# Designing a minibinder against a bacterial lipoprotein

The target is a bacterial lipoprotein: MSRLLLTLVLSALLAGCHRATFEDSVLQKSDVKYRVGPLSNDVWERRGFDDNDLAFVERGDTGRIIATNATCRDHDDPSLQVLTKHLLMGFTERQDLGQRTFTLDDREALRSRYVAKLDGVPVSLELVVVKKDNCVFDFSYIAPVGAADARMADFESLFQGFRAERQR

The starting binder is: MSEEAERVLRAVRRIPGLRELLEELKEEAAASAEEPLSEEELIERAARRQLFAVRRVYGRSGDAVSLEEMVEFVREVLS

Predicted starting complex, target first:
Amino acid sequence: MSRLLLTLVLSALLAGCHRATFEDSVLQKSDVKYRVGPLSNDVWERRGFDDNDLAFVERGDTGRIIATNATCRDHDDPSLQVLTKHLLMGFTERQDLGQRTFTLDDREALRSRYVAKLDGVPVSLELVVVKKDNCVFDFSYIAPVGAADARMADFESLFQGFRAERQR
Amino acid sequence: MSEEAERVLRAVRRIPGLRELLEELKEEAAASAEEPLSEEELIERAARRQLFAVRRVYGRSGDAVSLEEMVEFVREVLS
């Protein structure tokens, strides 16, 4: 325990290459700045993962995770449908449960629902994708199958508060 | 090619339905083009879209893969 904790703390202190900040619900990194809606710290714990801008894990080991990401430039402007399929690359037995477009931050966004398997484990996925300012913004909610409804309002709070902000 | 790029492309090759996904990328590129594209142009467009997905989903590890490496990978898978 103590050696693992010391190693993790030391690694965090030495890994000063990560440039993203998250303050007052605003994520800022080198090429993009965006706001998200609120999540309760009593329910959600933020985790720092290199492959996500924001990742929130529900406290109590429930299996529910909310994540966000922004990816800018060099995307060749794929459709929202293709961009959604790309988020599903690591999943098997994918079942499309419906998609709908809506307006998010004055842009067309696509909200999609799936059931799929991740490493053989059945999960529910709720995905939101929007393109703005040469960036693609992803919002994802993963839950055990049948368990998504309980925290869907939290996911909706997060992505409905999305606002892309210029760094000026 | 770097060791990290090899690791990433190995993961991409294991994506379920990879060939079908890459064919869909070509079809979308063709449908969005205002003029017909050559097969080589379609492969390049599919590779650009797949490389973007790799960078988006695998984060910094995806930055290890160059466009030229992804083009060759897509060409190989679809051959």

All structures and binding outcomes here are computed, not measured.

## Glutamate 28 to lysine

The binder's Glu28, in helix 2, hydrogen-bonds to target Ser79, including its backbone, and rests against Val82. Does lysine do anything to binding at all?

Yes, it greatly weakens predicted binding. No reliable pose emerges, probably because lysine cannot accept hydrogen bonds as a carboxylate does. The starting design remains the incumbent, the best so far.

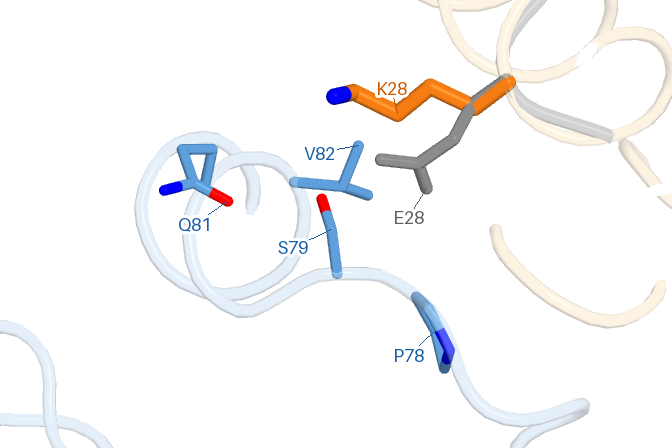
Glutamate 28 to lysine, overlaid on the earlier pose near target Ser79 and Val82, with the old side chain gray, the new orange and target residues blue. Only one of the repeated predictions is pictured each time, with dashes for its possible hydrogen bonds; some don't hold up in repeat predictions, and the text doesn't count them.

## Arginine 56 to threonine

The binder's Arg56, in helix 3, forms a salt bridge with target Asp138, hydrogen-bonds to Asn69 and Leu83, and lies against Thr71, Leu83 and Leu87. Is threonine affinity-enhancing, affinity-reducing or neutral?

Strongly affinity-reducing, in the prediction. The variant cannot be placed with confidence; threonine presumably lacks the reach and charge this site needs.

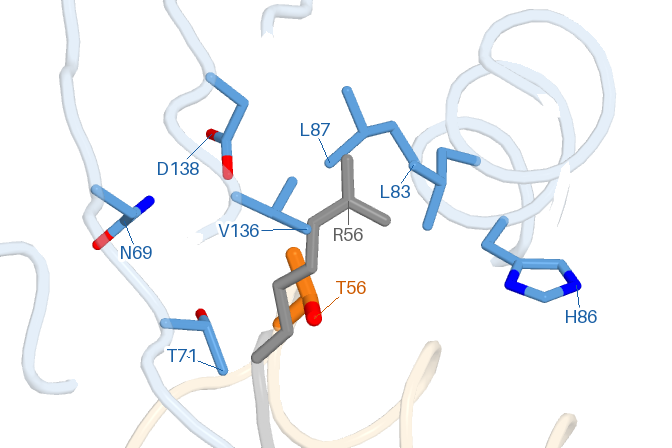
Arginine 56 to threonine, near target Leu83, Leu87 and Asp138.

## Glutamate 28 to valine, phenylalanine 52 to threonine

The binder's Glu28 holds target Ser79, while its Phe52, in helix 3, nestles among target Thr71, His75, Leu83 and Val136. Do these substitutions weaken or strengthen binding?

They weaken predicted binding severely, leaving no dependable pose. Losing either the carboxylate or the aromatic ring could be responsible.

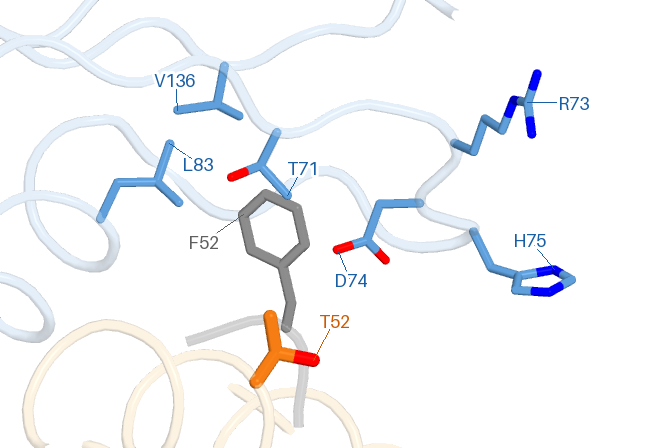
Phenylalanine 52 to threonine, near target Thr71, His75, Leu83 and Val136.

## Alanine 53 to serine

The binder's Ala53, in helix 3, touches target His86 and Met89. Would serine disrupt binding?

Yes, modelled binding suffers, though less than with the preceding variants. Ser53 keeps His86 but loses Met89, and binder Glu24 stops packing against target Lys85. A hydroxyl may be unwelcome beside the nonpolar methionine.

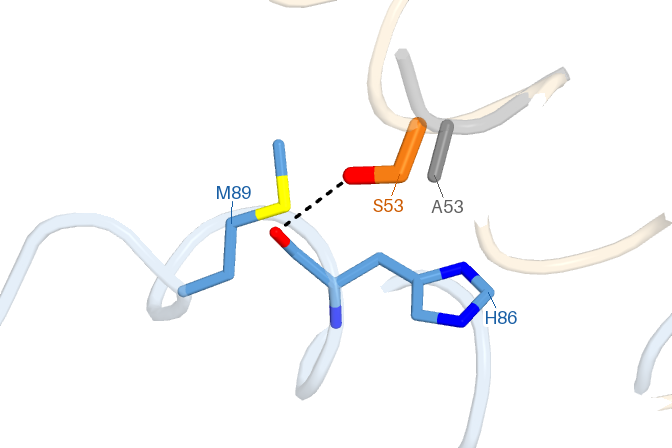
Alanine 53 to serine, beside target His86 and Met89.

## Proline 16 to alanine

The binder's Pro16, in a loop, sits against target Thr92. Is alanine deleterious to binding?

Yes, it is predicted to be highly deleterious. Ala16 only grazes target Thr92 and Arg94. Proline's ring probably supplies both a packing surface and a restraint on the loop.

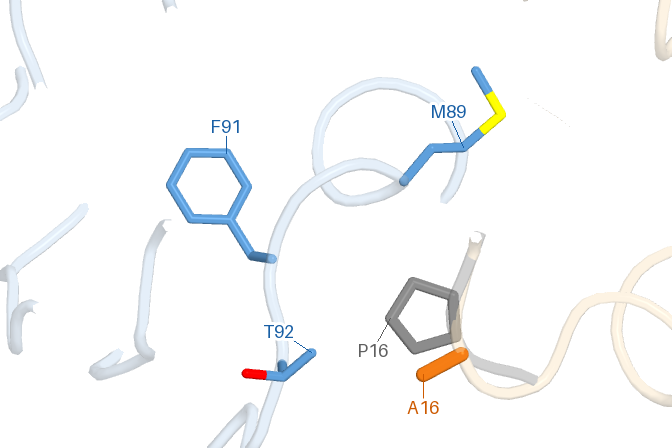
Proline 16 to alanine, near target Met89, Phe91 and Thr92.

## Leucine 21 to isoleucine

The binder's Leu21, in helix 2, leans on target His86 and Met89. Does its isomer, isoleucine, change binding at all?

Yes, computed binding is much weaker. Ile21 scarcely reaches either residue, suggesting that branching nearer the backbone puts its bulk in a less useful place.

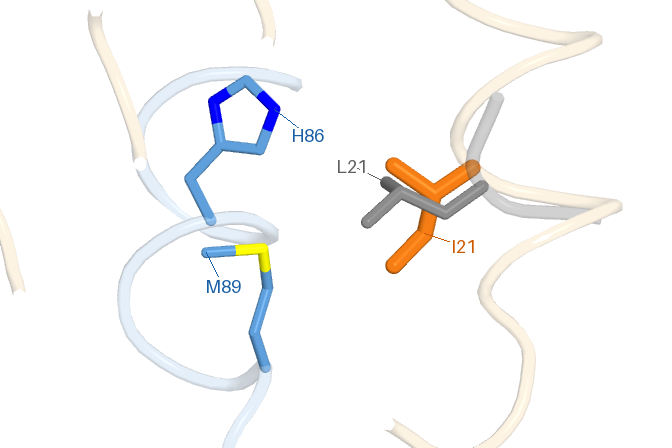
Leucine 21 to isoleucine, beside target His86 and Met89.

## Arginine 48 to histidine, phenylalanine 52 to valine

In binder helix 3, Arg48 just brushes target Asp76, while Phe52 occupies the site around target Leu83 and Val136. How should we classify this pair: enhancing, reducing or neutral?

It sharply reduces expected affinity, and no trustworthy pose results. The lost ring is the likelier cause, although this variant does not separate the substitutions.

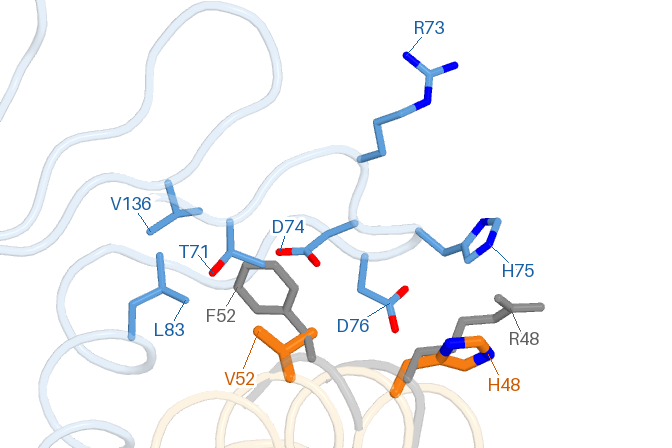
Phenylalanine 52 to valine and arginine 48 to histidine, near target Asp76, Leu83 and Val136.

## Leucine 21 to tyrosine, glutamate 24 to glutamine

In binder helix 2, Leu21 touches target His86 and Met89, and Glu24 packs against target Lys85 and forms a salt bridge with it. Is binding weaker or stronger with both replaced?

Far weaker, by prediction, with the binder's placement uncertain. Tyrosine may be too bulky, and glutamine cannot form a salt bridge; either could matter.

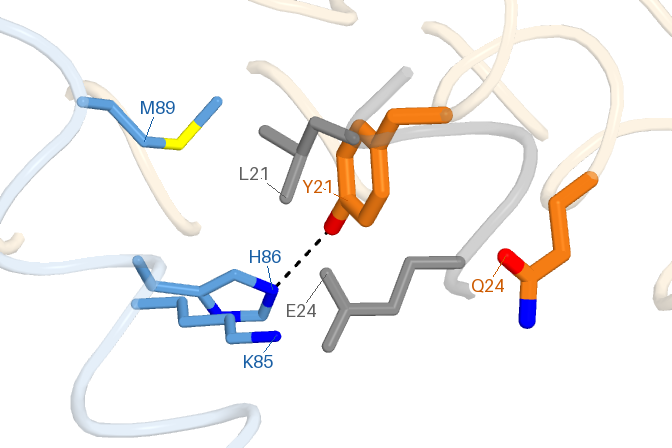
Leucine 21 to tyrosine and glutamate 24 to glutamine, near target Lys85, His86 and Met89.

## Proline 16 to leucine

The binder's Pro16 still rests on target Thr92. Would the larger leucine disrupt binding?

Yes, modelled binding is badly disrupted. Leu16 merely skims target Arg94, while binder Leu21 and Glu24 lose their packing against target Met89 and Lys85, respectively. Since alanine also fares poorly, proline's shape and rigidity seem more important than its size.

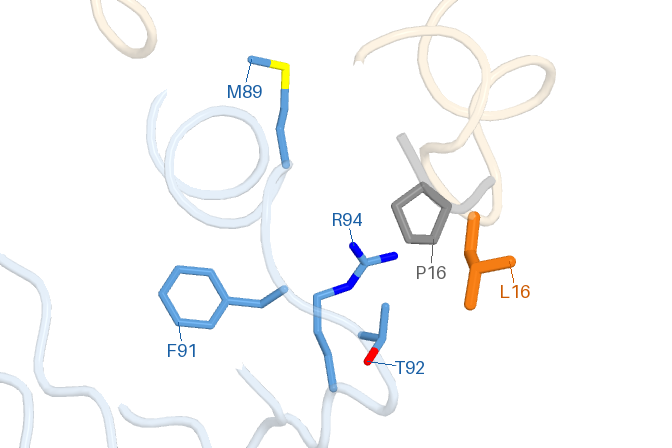
Proline 16 to leucine, near target Met89, Thr92 and Arg94.

## Isoleucine 15 to aspartate, glycine 17 to glutamine

In the same binder loop, Ile15 touches target Met89, and Gly17 has no consistent partner. Are these substitutions deleterious?

No, they are predicted to be advantageous, and this variant becomes the incumbent. Asp15 forms a salt bridge with target Arg94, while Gln17 hydrogen-bonds to that arginine and lies against it. Binder Glu24 gains contact with target Val82, though binder Leu21 and Ala53 let go of Met89. Engaging Arg94 plausibly outweighs those losses, but neither substitution can be credited alone.

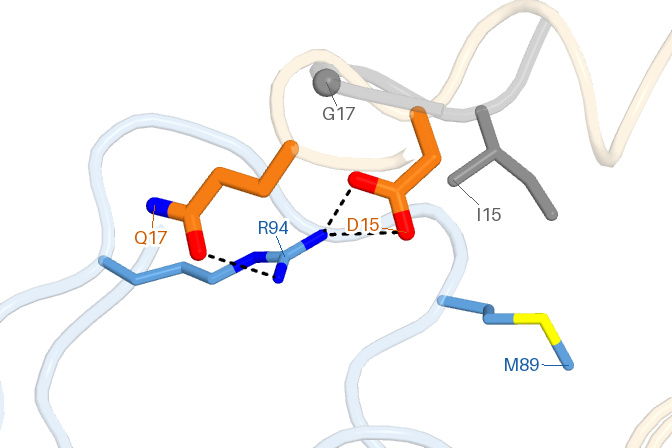
Isoleucine 15 to aspartate and glycine 17 to glutamine, near target Met89 and Arg94.

## Glutamate 28 to aspartate

The incumbent's Glu28 hydrogen-bonds to target Ser79 and touches Val82. Does shortening it to aspartate do anything?

Yes, it strengthens predicted binding, and the substitution is carried forward. Asp28 makes the same contacts, and binder Glu24 loses target Val82, so the contacts do not explain the gain. Perhaps a shorter carboxylate gives up less freedom on binding.

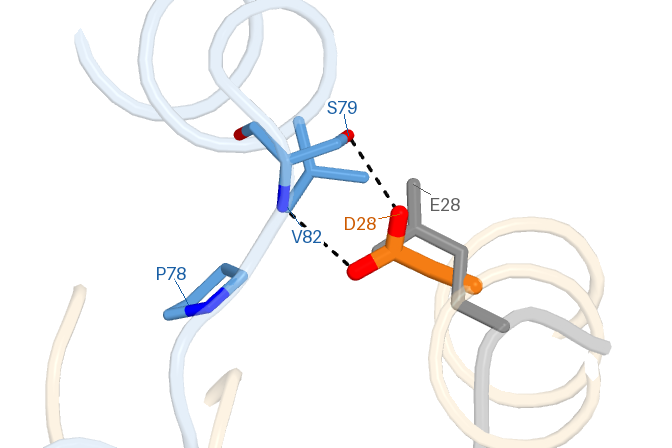
Glutamate 28 to aspartate, near target Pro78, Ser79 and Val82.

## Leucine 21 to glutamate, glutamine 50 to arginine

The binder's Leu21 packs against target His86, and its Gln50, in helix 3, hydrogen-bonds to the same histidine. Does this pair enhance, reduce or preserve affinity?

It greatly reduces computed affinity. Glu21 forms a salt bridge with target Arg94, and binder Arg50 and Val12 meet target Met89. However, binder Glu24 loses its packing against target Lys85, and binder Leu25 leaves target Val82 and His86. The new contacts apparently cannot repay a loosened helix 2.

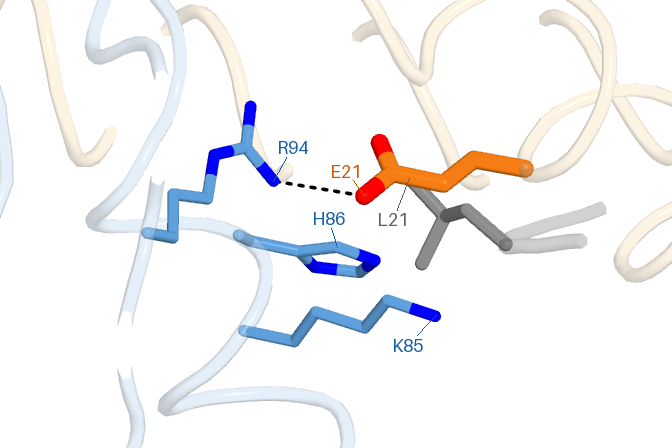
Leucine 21 to glutamate, near target Lys85, His86 and Arg94.

## Phenylalanine 52 to methionine

The binder's Phe52 remains among target Thr71, His75, Leu83 and Val136. Does methionine weaken or strengthen binding?

It weakens predicted binding drastically, with no convincing pose. This variant isolates position 52: hydrophobicity alone seems insufficient, and a need for the flat ring would also fit the threonine and valine results.

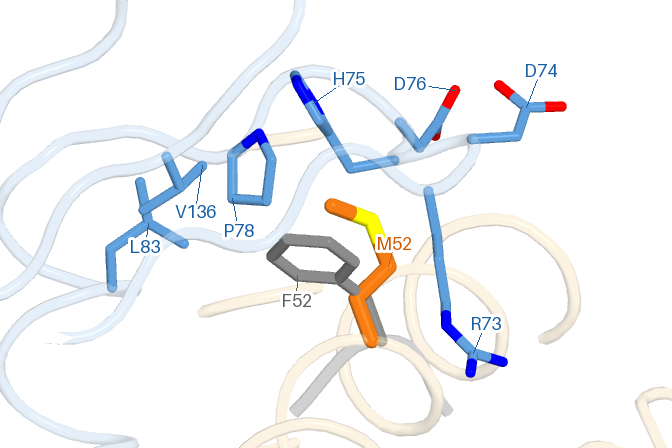
Phenylalanine 52 to methionine, overlaid on the earlier pose near target His75, Leu83 and Val136.

## Arginine 49 to glutamate

The binder's Arg49, in helix 3, forms a salt bridge with target Asp76, hydrogen-bonds to its backbone, and lies along it and Pro78. Would reversing the charge disrupt binding?

Yes, the expected disruption is large. Glu49 keeps the packing and pairs with target Arg73, but brings negative charge close to Asp76. Among other shifts, binder Asp28 loses its bond to the backbone of target Ser79. Repulsion probably unsettles the interface.

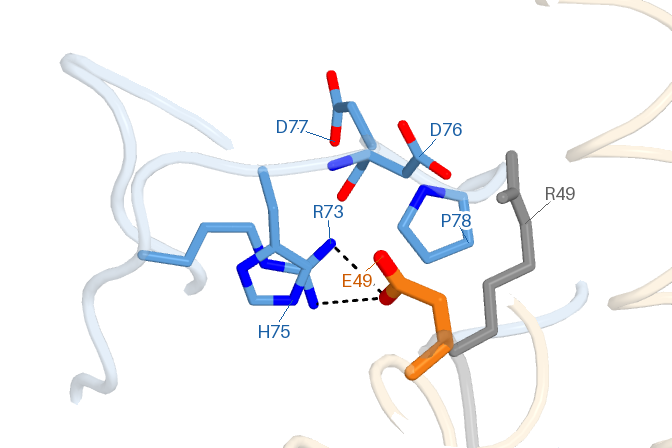
Arginine 49 to glutamate, near target Arg73, Asp76 and Pro78.

## Leucine 25 to aspartate

The binder's Leu25, in helix 2, rests against target Val82 and His86. Is aspartate deleterious here?

No, it improves predicted binding, and this variant becomes the incumbent. Asp25 hydrogen-bonds to His86, while binder Gln50 stops doing so. Binder Arg55 also leaves the like-charged target Arg73 and forms a salt bridge with target Asp74. Either new interaction might underlie the gain.

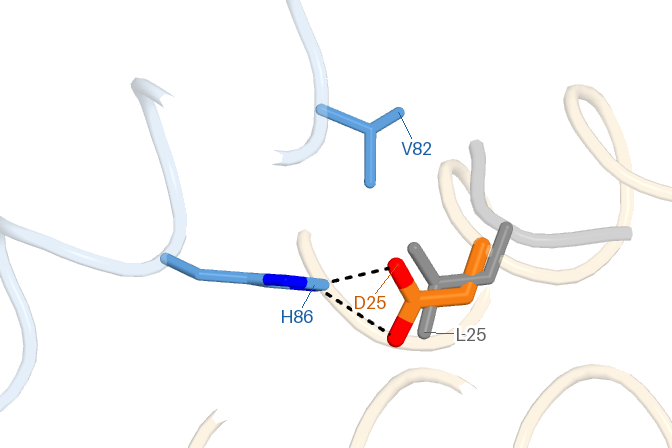
Leucine 25 to aspartate, beside target Val82 and His86.

## What this target wants

The best design carries isoleucine 15 to aspartate, glycine 17 to glutamine, leucine 25 to aspartate and glutamate 28 to aspartate. It is predicted to bind far better than the start, with a confidently modelled interface.

Its sequence is: MSEEAERVLRAVRRDPQLRELLEEDKEDAAASAEEPLSEEELIERAARRQLFAVRRVYGRSGDAVSLEEMVEFVREVLS

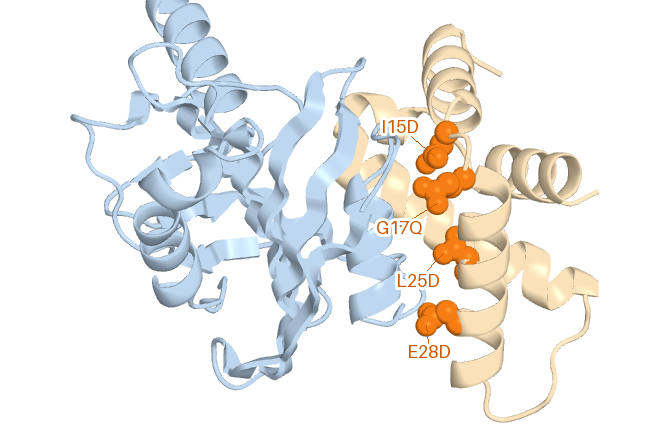
The final complex, with the target pale blue, the binder pale orange and side chains that differ from the start as orange spheres.

In binder helix 3, the predictions favor phenylalanine at 52 against target Leu83 and Val136, and arginines at 49 and 56 facing target Asp76 and Asp138. Alanine suits position 53 better than serine.

In binder helix 2, they favor short carboxylates at 25 and 28, hydrogen-bonded to target His86 and Ser79. Binder Leu21 is best retained. It ends up against target Lys85, as does binder Glu24, whose salt bridge is never tested alone.

In the binder's loop, they favor Pro16 against target Thr92, flanked by aspartate at 15 and glutamine at 17, which together engage target Arg94.

The predictions argue against reversing the binder's charges at 28 or 49, shortening its Arg56, or replacing its rings at 16 and 52. Even conservative substitutions, such as isoleucine at 21 or methionine at 52, carry a large predicted cost.